Biochemist: The target is a MoaD/ThiS family protein from Alphaproteobacteria: MLHIRYFASLRDQMGRTEESLETTASTPKALIAELQARDRQAELLGEPFVRIIINDEIAELESPLSPGDTVAFCPPFSGG

The starting antibody Fv, numbered sequentially along each chain, is: VH: EVQLQQSGAELVRPGALVKLSCKASGFTDTDYEIHWVKQRPEQGLELIGWIEFGDAYGIYDPKFQDKASITADTSSNTAYLQLSSLTSEDTAVYYCARGLGFSPFYWGQGTTLTVSS VL: DIKMTQSPSSMSASLGESVTITCKASRDSLYGLSWYQQKPWKSPKTLIYYVKKLADGVPSRFSGSGSGQDYSLTISSLESDDTATYYCLQVYGSVWTFGSGTKLELK

This is the structural model for those sequences.
Amino acid sequence: MLHIRYFASLRDQMGRTEESLETTASTPKALIAELQARDRQAELLGEPFVRIIINDEIAELESPLSPGDTVAFCPPFSGG
Amino acid sequence: EVQLQQSGAELVRPGALVKLSCKASGFTDTDYEIHWVKQRPEQGLELIGWIEFGDAYGIYDPKFQDKASITADTSSNTAYLQLSSLTSEDTAVYYCARGLGFSPFYWGQGTTLTVSS
Amino acid sequence: DIKMTQSPSSMSASLGESVTITCKASRDSLYGLSWYQQKPWKSPKTLIYYVKKLADGVPSRFSGSGSGQDYSLTISSLESDDTATYYCLQVYGSVWTFGSGTKLELK
């Protein structure tokens, strides 16, 4: 079980602020691929400018995920 | 005009706790981020983390997760950086910054923190 | 893990000359590269963002260029007020990678 949060404009684009997902994904890269396979609105999550956060810490596409983690996606800085 | 006004210099003892502030003015948007950056003379510039005013959600570089706490008061447009268990390694100048596009753009004047016994 | 190589670490130059500072990132696909000027005891001042876009109030004698992994800042018609340390920054997703700085002194 992973907990997923969407920040700023991504909330509107995904149509939700958060979700929980039963998954075997062990990295954000694998998680994004799984989300994209289920939902066309998730295509934006694969863009290199999307920021990835794991449990309130800065993370990357290859960062390890563990069951119970919260993964957040954030667009680039506002005003830009 | 856009301004980031930081709190004054601090001289503190090891083991203490300090809370630094950054007041933003001249912004018309309500959804923005304030970043905190540490600079030591020989170590260069390091991102500590940031906070989104819209979500009031602090995010941290792993190096600072157990050192820093980032909060905000949206009613006063003020972000805070709290540093705990201070050591000489925390002696630095701390900047706040707001991004534009993909990079920090507006910078505060900096707050000098000296941790001395 | 992203590394940034900024060079040179220091330089001296004469008024009116042109200098170039380089940053090489270990990861291409850059869109968040920017340049900052910092004078002693002062905060960083944004010079250039989006690789080559000048910040408001920055003279046109400052210019940025580059793509992929290689980026440069050029300062033409040097003035004494240009004495400062210059930093590059790459932002890739959540990761910030600052250059180590270039200290420029005018003779």
């Amino acid at each position: 079980m992973l907990h997923i949060r969407y920040f700023a404009s991504l909330r509107d684009q995904m149509g939700r602020t958060e979700e929980s997902l039963e998954t075997t994904a062990s990295t954000p890269k694998a998680l994004i691929a799984e989300l994209q396979a289920r939902d066309r609105q998730a295509e934006l999550l694969g863009e290199p400018f999307v920021r990835i956060i794991i449990n309130d810490e800065i993370a990357e596409l290859e960062s390890p995920l563990s069951p119970g983690d919260t993964v957040a996606f954030c667009p680039p800085f506002s005003g830009g | 005009e856009v301004q980031l006004q930081q709190s004054g210099a601090e001289l503190v003892r090891p083991g203490a706790l300090v809370k630094l502030s950054c007041k933003a003015s001249g912004f018309t948007d309500t959804d923005y981020e304030i970043h905190w950056v540490k600079q030591r003379p020989e170590q260069g510039l390091e991102l500590i983390g940031w906070i989104e005013f819209g979500d009031a959600y602090g995010i941290y570089d792993p190096k600072f997760q157990d050192k820093a706490s980032i909060t905000a008061d949206t009613s006063s447009n003020t972000a805070y950086l709290q540093l705990s268990s201070l050591t000489s390694e925390d002696t630095a100048v701390y900047y706040c910054a707001r991004g534009l596009g993909f990079s920090p753009f507006y910078w505060g004047q900096g707050t000098t923190l000296t941790v001395s016994s | 893990d992203i590394k940034m190589t900024q060079s040179p670490s220091s330089m001296s130059a004469s008024l009116g000359e042109s200098v170039t500072i380089t940053c090489k990132a270990s990861r291409d696909s850059l869109y968040g590269l920017s340049w900052y000027q910092q004078k002693p005891w002062k905060s960083p001042k944004t010079l250039i963002y989006y690789v080559k876009k000048l910040a408001d109030g920055v003279p046109s004698r400052f210019s940025g260029s580059g793509s992929g992994q290689d980026y440069s800042l050029t300062i033409s018609s040097l003035e004494s007020d240009d004495t400062a340390t210059y930093y590059c920054l790459q932002v890739y997703g959540s990761v910030w990678t600052f250059g180590s700085g270039t200290k420029l002194e005018l003779k």

Structural biologist: Every structure and outcome here is computed, with no measured affinity behind it.

Biochemist: What does heavy-chain E52M + F102I do?

Structural biologist: E52 grazes target A8, while F102 rests against target F49 and P76. The mutant ranks higher and becomes the baseline. I102 keeps both contacts, and M52 reaches target F7 and C74. That greasy patch probably suits methionine better than a carboxylate, though either substitution could contribute.

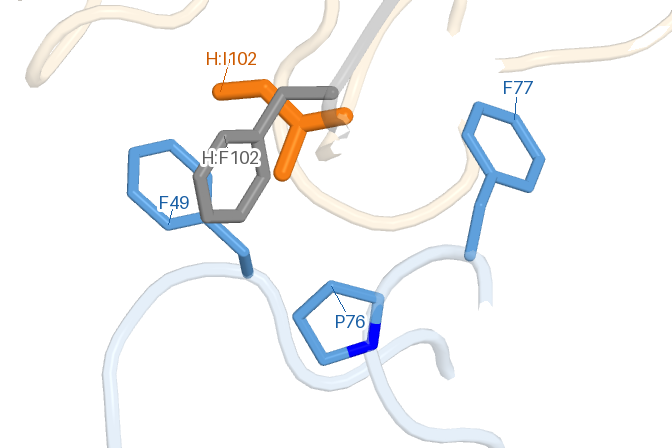
Heavy-chain F102I beside target F49, P76 and F77, with the old side chain gray, the new orange and the target blue. Here and below, any dashes link polar atoms that lie close in one sampled model; a bond that most other predictions lack is treated as absent in the text.

Biochemist: And heavy-chain G58Y + P104S?

Structural biologist: G58 only brushes target D56, and P104 target F77. The pair ranks far lower, with no reliable binding pose predicted. Glycine and proline may both be shaping their loops.

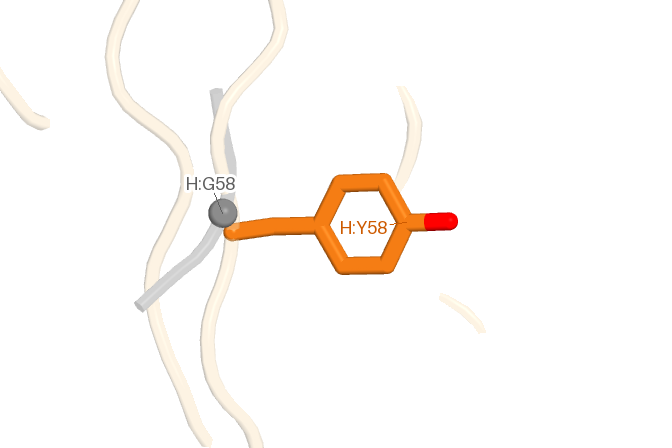
Heavy-chain G58Y, with no target residue near enough to draw.

Biochemist: How about heavy-chain S103G + light-chain V95R?

Structural biologist: S103 skims target F77, and V95 leans on target E60. This ranks lower. R95 forms a salt bridge with E60, but heavy-chain G101 loses its backbone hydrogen bond to F77, and contacts with target F7 and I53 go. The new charge pair apparently cannot compensate.

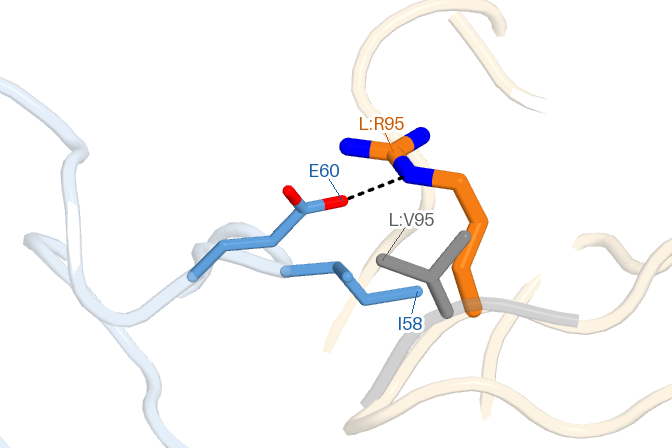
Light-chain V95R near target I58 and E60.

Biochemist: What about heavy-chain E33L alone?

Structural biologist: E33 makes a salt bridge with target R51 and touches target F77. The ranking falls far lower, and no dependable pose emerges. Leucine cannot balance the arginine's charge, which suggests this bridge is an anchor.

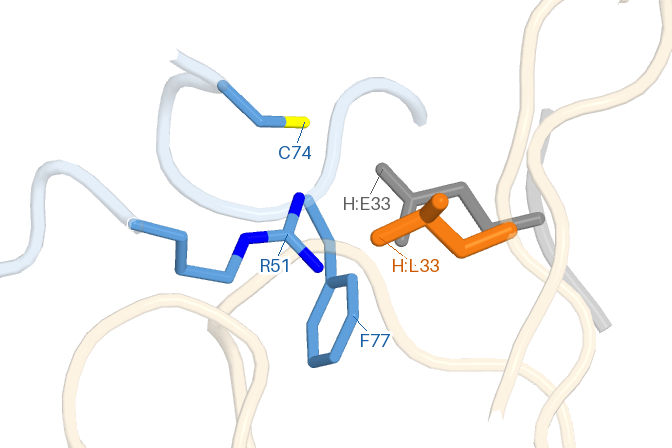
Heavy-chain E33L laid onto the earlier pose, with target R51, C74 and F77.

Biochemist: Heavy-chain L100N + light-chain L30Y?

Structural biologist: L100 contacts target G80, and L30 target F49. The ranking is essentially unchanged, so the baseline stays. Y30 still meets F49 and N100 has no lasting partner. Hydrogen bonds gained at target S78 and G79 may offset packing lost at F77 and I53.

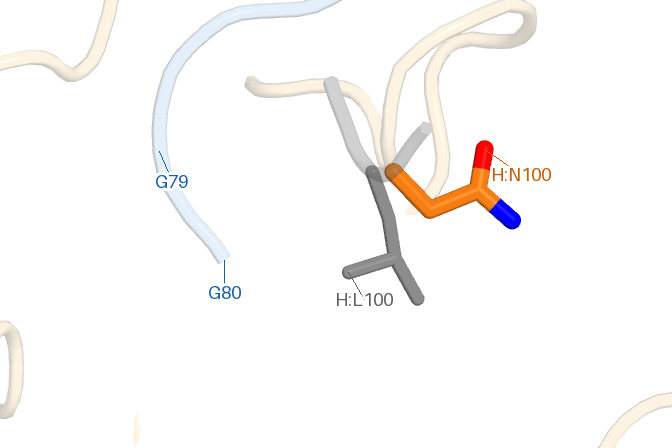
Heavy-chain L100N near target G79 and G80.

Biochemist: What happens with heavy-chain G99P?

Structural biologist: G99 has just a glancing contact with target F77. Proline ranks higher and joins the baseline. It sits against target S78 and may stiffen CDR-H3 in a useful shape, outweighing some packing lost at target F77 and I53.

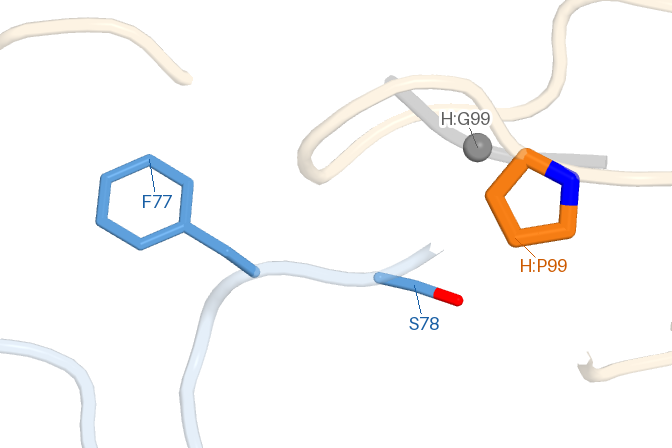
Heavy-chain G99P beside target F77 and S78.

Biochemist: And heavy-chain G101S + light-chain W96Y?

Structural biologist: G101 now bonds backbone to backbone with target S78, while W96 has no consistent partner. The mutant ranks about level, and neither substitution is kept. S101 bonds to target F77's backbone instead, and Y96 hydrogen-bonds to target R51. Lost light-chain contacts with target F49 and I58 may cancel the gains.

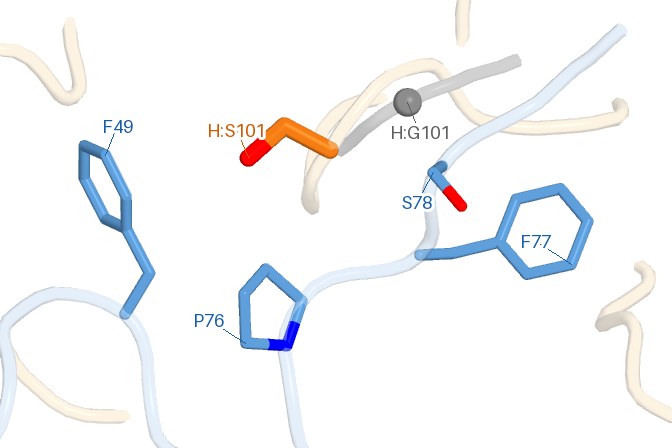
Heavy-chain G101S with target F49, P76, F77 and S78.

Biochemist: Heavy-chain G101R + light-chain D28E?

Structural biologist: G101 has that bond to target S78, and D28 grazes target F49. Together they rank lower. Neither new residue holds on to the target, perhaps because arginine is too bulky to preserve the backbone pairing.

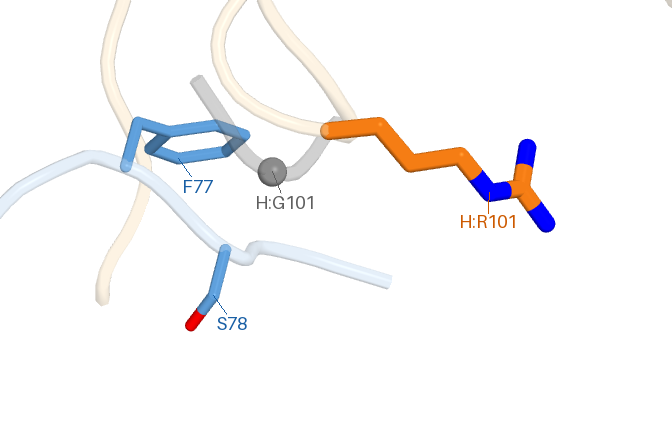
Heavy-chain G101R near target F77 and S78.

Biochemist: What does heavy-chain P99G + light-chain Y50F give?

Structural biologist: P99 rests on target S78, and Y50 brushes target F77. The result ranks far lower. G99 only skims those two residues, and F50 loses touch. This fits proline's earlier benefit, though the missing tyrosine hydroxyl may also matter.

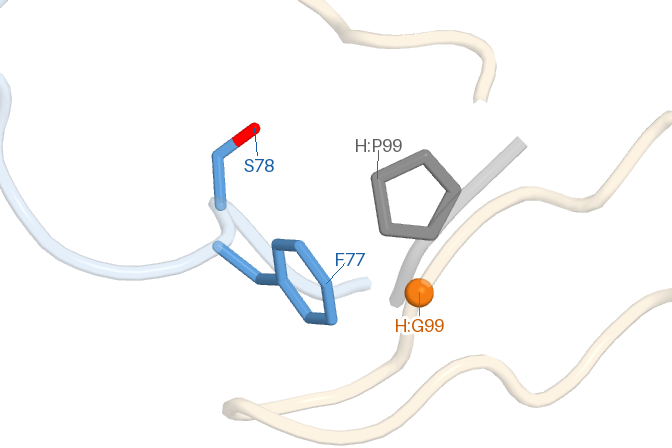
Heavy-chain P99G beside target F77 and S78.

Biochemist: How about heavy-chain Y57F + light-chain Y92L?

Structural biologist: Y57 lies against target F7 and D56, hydrogen-bonding to the latter, and Y92 contacts target F49. This mutant ranks lower. F57 keeps the packing but lacks the hydroxyl for that bond, and L92 no longer reaches F49. Either loss could be responsible.

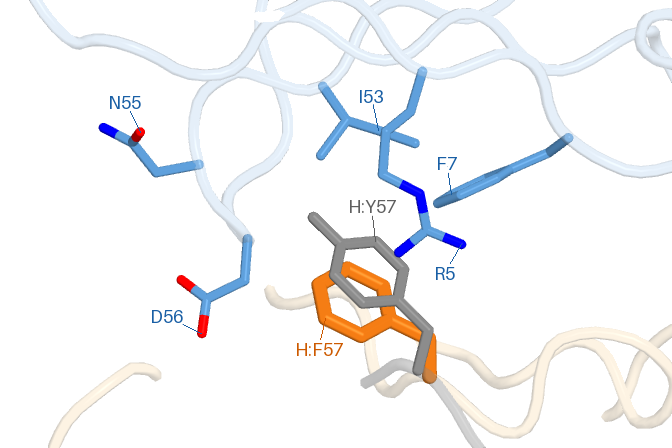
Heavy-chain Y57F among target R5, F7, I53, N55 and D56.

Biochemist: Heavy-chain G101S + light-chain A55E?

Structural biologist: G101 pairs with target S78's backbone, while A55 has no regular contact. The combination ranks lower. E55 finds no partner, S101 makes no backbone bond, and heavy-chain I102 leaves target P76. A shifted CDR-H3 could be the cost.

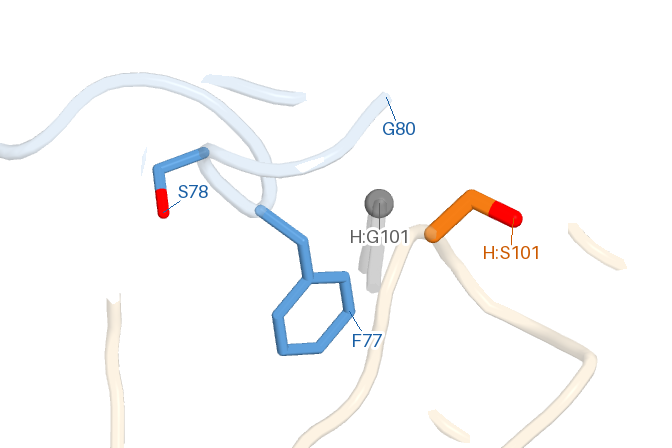
Heavy-chain G101S near target F77, S78 and G80.

Biochemist: And heavy-chain G101S + light-chain L30S?

Structural biologist: The baseline has G101 bonded to target S78 and L30 against target F49. The mutant ranks lower. Both interactions vanish with nothing gained, which plausibly explains the drop.

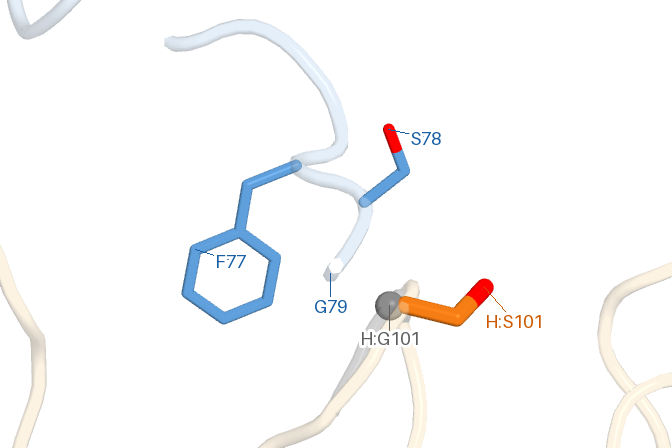
Heavy-chain G101S near target F77, S78 and G79.

Biochemist: What about heavy-chain D55G + Y57D?

Structural biologist: Both original residues touch target F7. D55 also forms a salt bridge with target R11, and Y57 a hydrogen bond with target D56. This ranks far lower. G55 contacts nothing consistently, and D57 puts a negative charge beside D56, probably adding repulsion to the lost interactions.

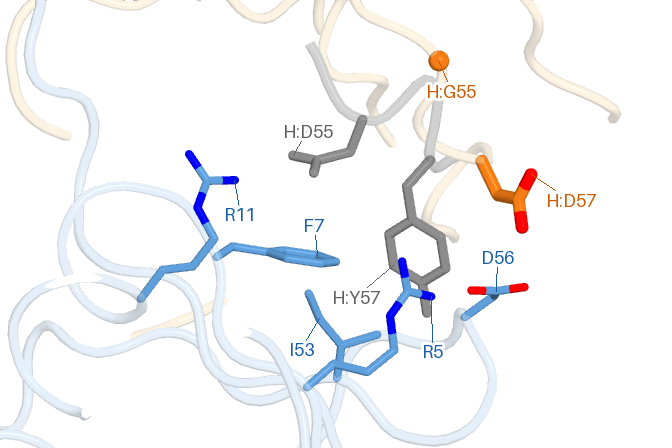
Heavy-chain D55G + Y57D with target R5, F7, R11, I53 and D56.

Biochemist: Light-chain Y92F + G93N?

Structural biologist: Y92 sits on target F49, and G93 lightly touches target F49, V50 and R51. These substitutions rank far lower. F92 and light-chain L30 both lose F49, while N93 only grazes target P48, A59 and L61. A side chain replacing glycine may distort CDR-L3, though the lost hydroxyl could count too.

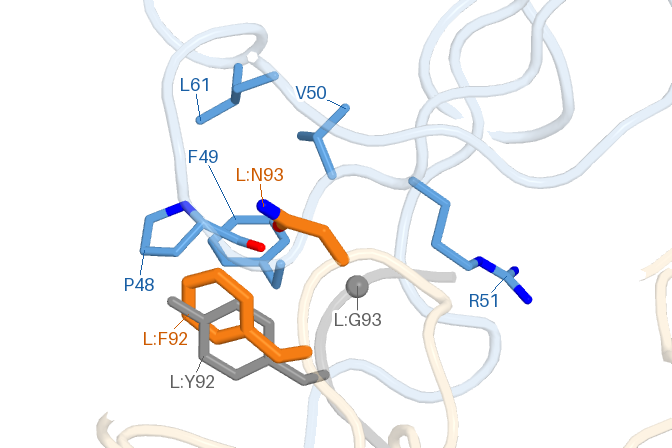
Light-chain Y92F + G93N with target P48, F49, V50, R51 and L61.

Biochemist: And light-chain L30S + W96Y?

Structural biologist: L30 contacts target F49, and W96 has no stable partner. The pair ranks higher and becomes the baseline. S30 gives up F49, but Y96 lies against target R51 and hydrogen-bonds to it. Heavy-chain D55 and Y57 gain target R5, although Y57 loses its bond to target D56. Engaging the arginines probably helps, but neither substitution improved the ranking when paired with heavy-chain G101S.

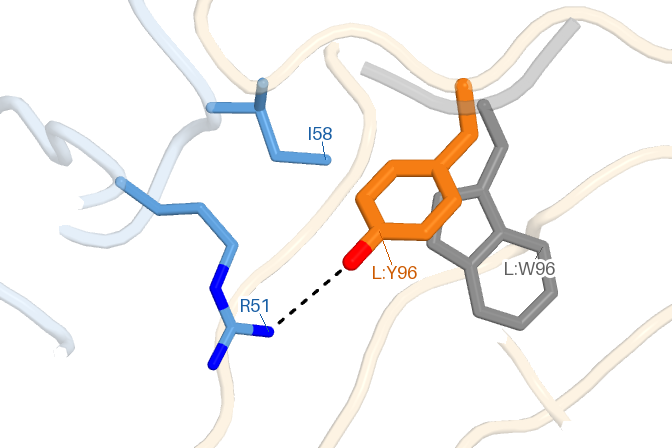
Light-chain W96Y beside target R51 and I58.

Biochemist: Heavy-chain F53M + G101S?

Structural biologist: F53 has no persistent target contact, and G101 now bonds to target F77's backbone. This ranks higher and is carried forward. S101 keeps that bond and M53 stays off the target, so the contacts do not explain the gain.

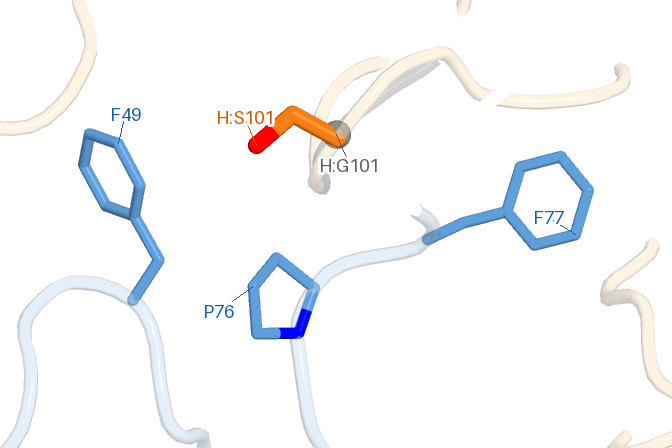
Heavy-chain G101S with target F49, P76 and F77.

Biochemist: Which design is best overall?

Structural biologist: That one, which ranks far higher than the start and has a confidently predicted interface. It carries heavy-chain E52M + F53M + G99P + G101S + F102I and light-chain L30S + W96Y.

Its sequence is: VH: EVQLQQSGAELVRPGALVKLSCKASGFTDTDYEIHWVKQRPEQGLELIGWIMMGDAYGIYDPKFQDKASITADTSSNTAYLQLSSLTSEDTAVYYCARPLSISPFYWGQGTTLTVSS VL: DIKMTQSPSSMSASLGESVTITCKASRDSSYGLSWYQQKPWKSPKTLIYYVKKLADGVPSRFSGSGSGQDYSLTISSLESDDTATYYCLQVYGSVYTFGSGTKLELK

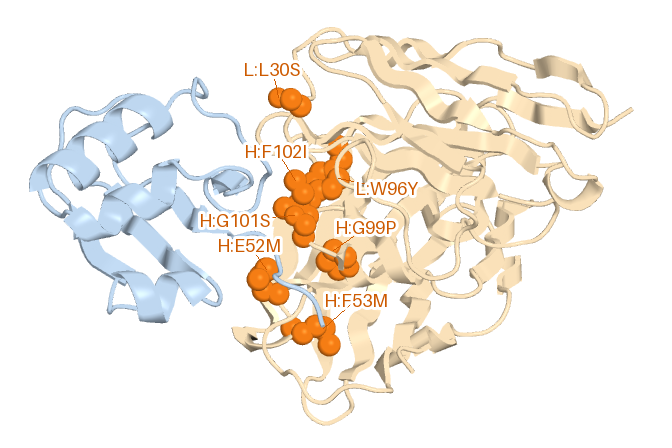
The final complex, with the target pale blue, the binder pale orange and side chains that differ from the start as orange spheres.

Biochemist: So what does this target want from a binder?

Structural biologist: The predictions favor acidic partners for its arginines: heavy-chain E33 for R51, supported by light-chain Y96, and heavy-chain D55 and D31 for R11, with D55 also reaching R5. Its hydrophobic patches suit nonpolar or aromatic side chains, with heavy-chain M52 and Y57 on F7, and heavy-chain I102 and light-chain Y31 on F49. Around target F77 and S78, they favor proline at heavy-chain 99 and a small residue at 101 that can pair backbone to backbone.

They disfavor removing the acid facing R51 or placing one beside target D56. On evidence from paired substitutions only, they also argue against replacing heavy-chain G58 and P104 or light-chain Y92 and G93.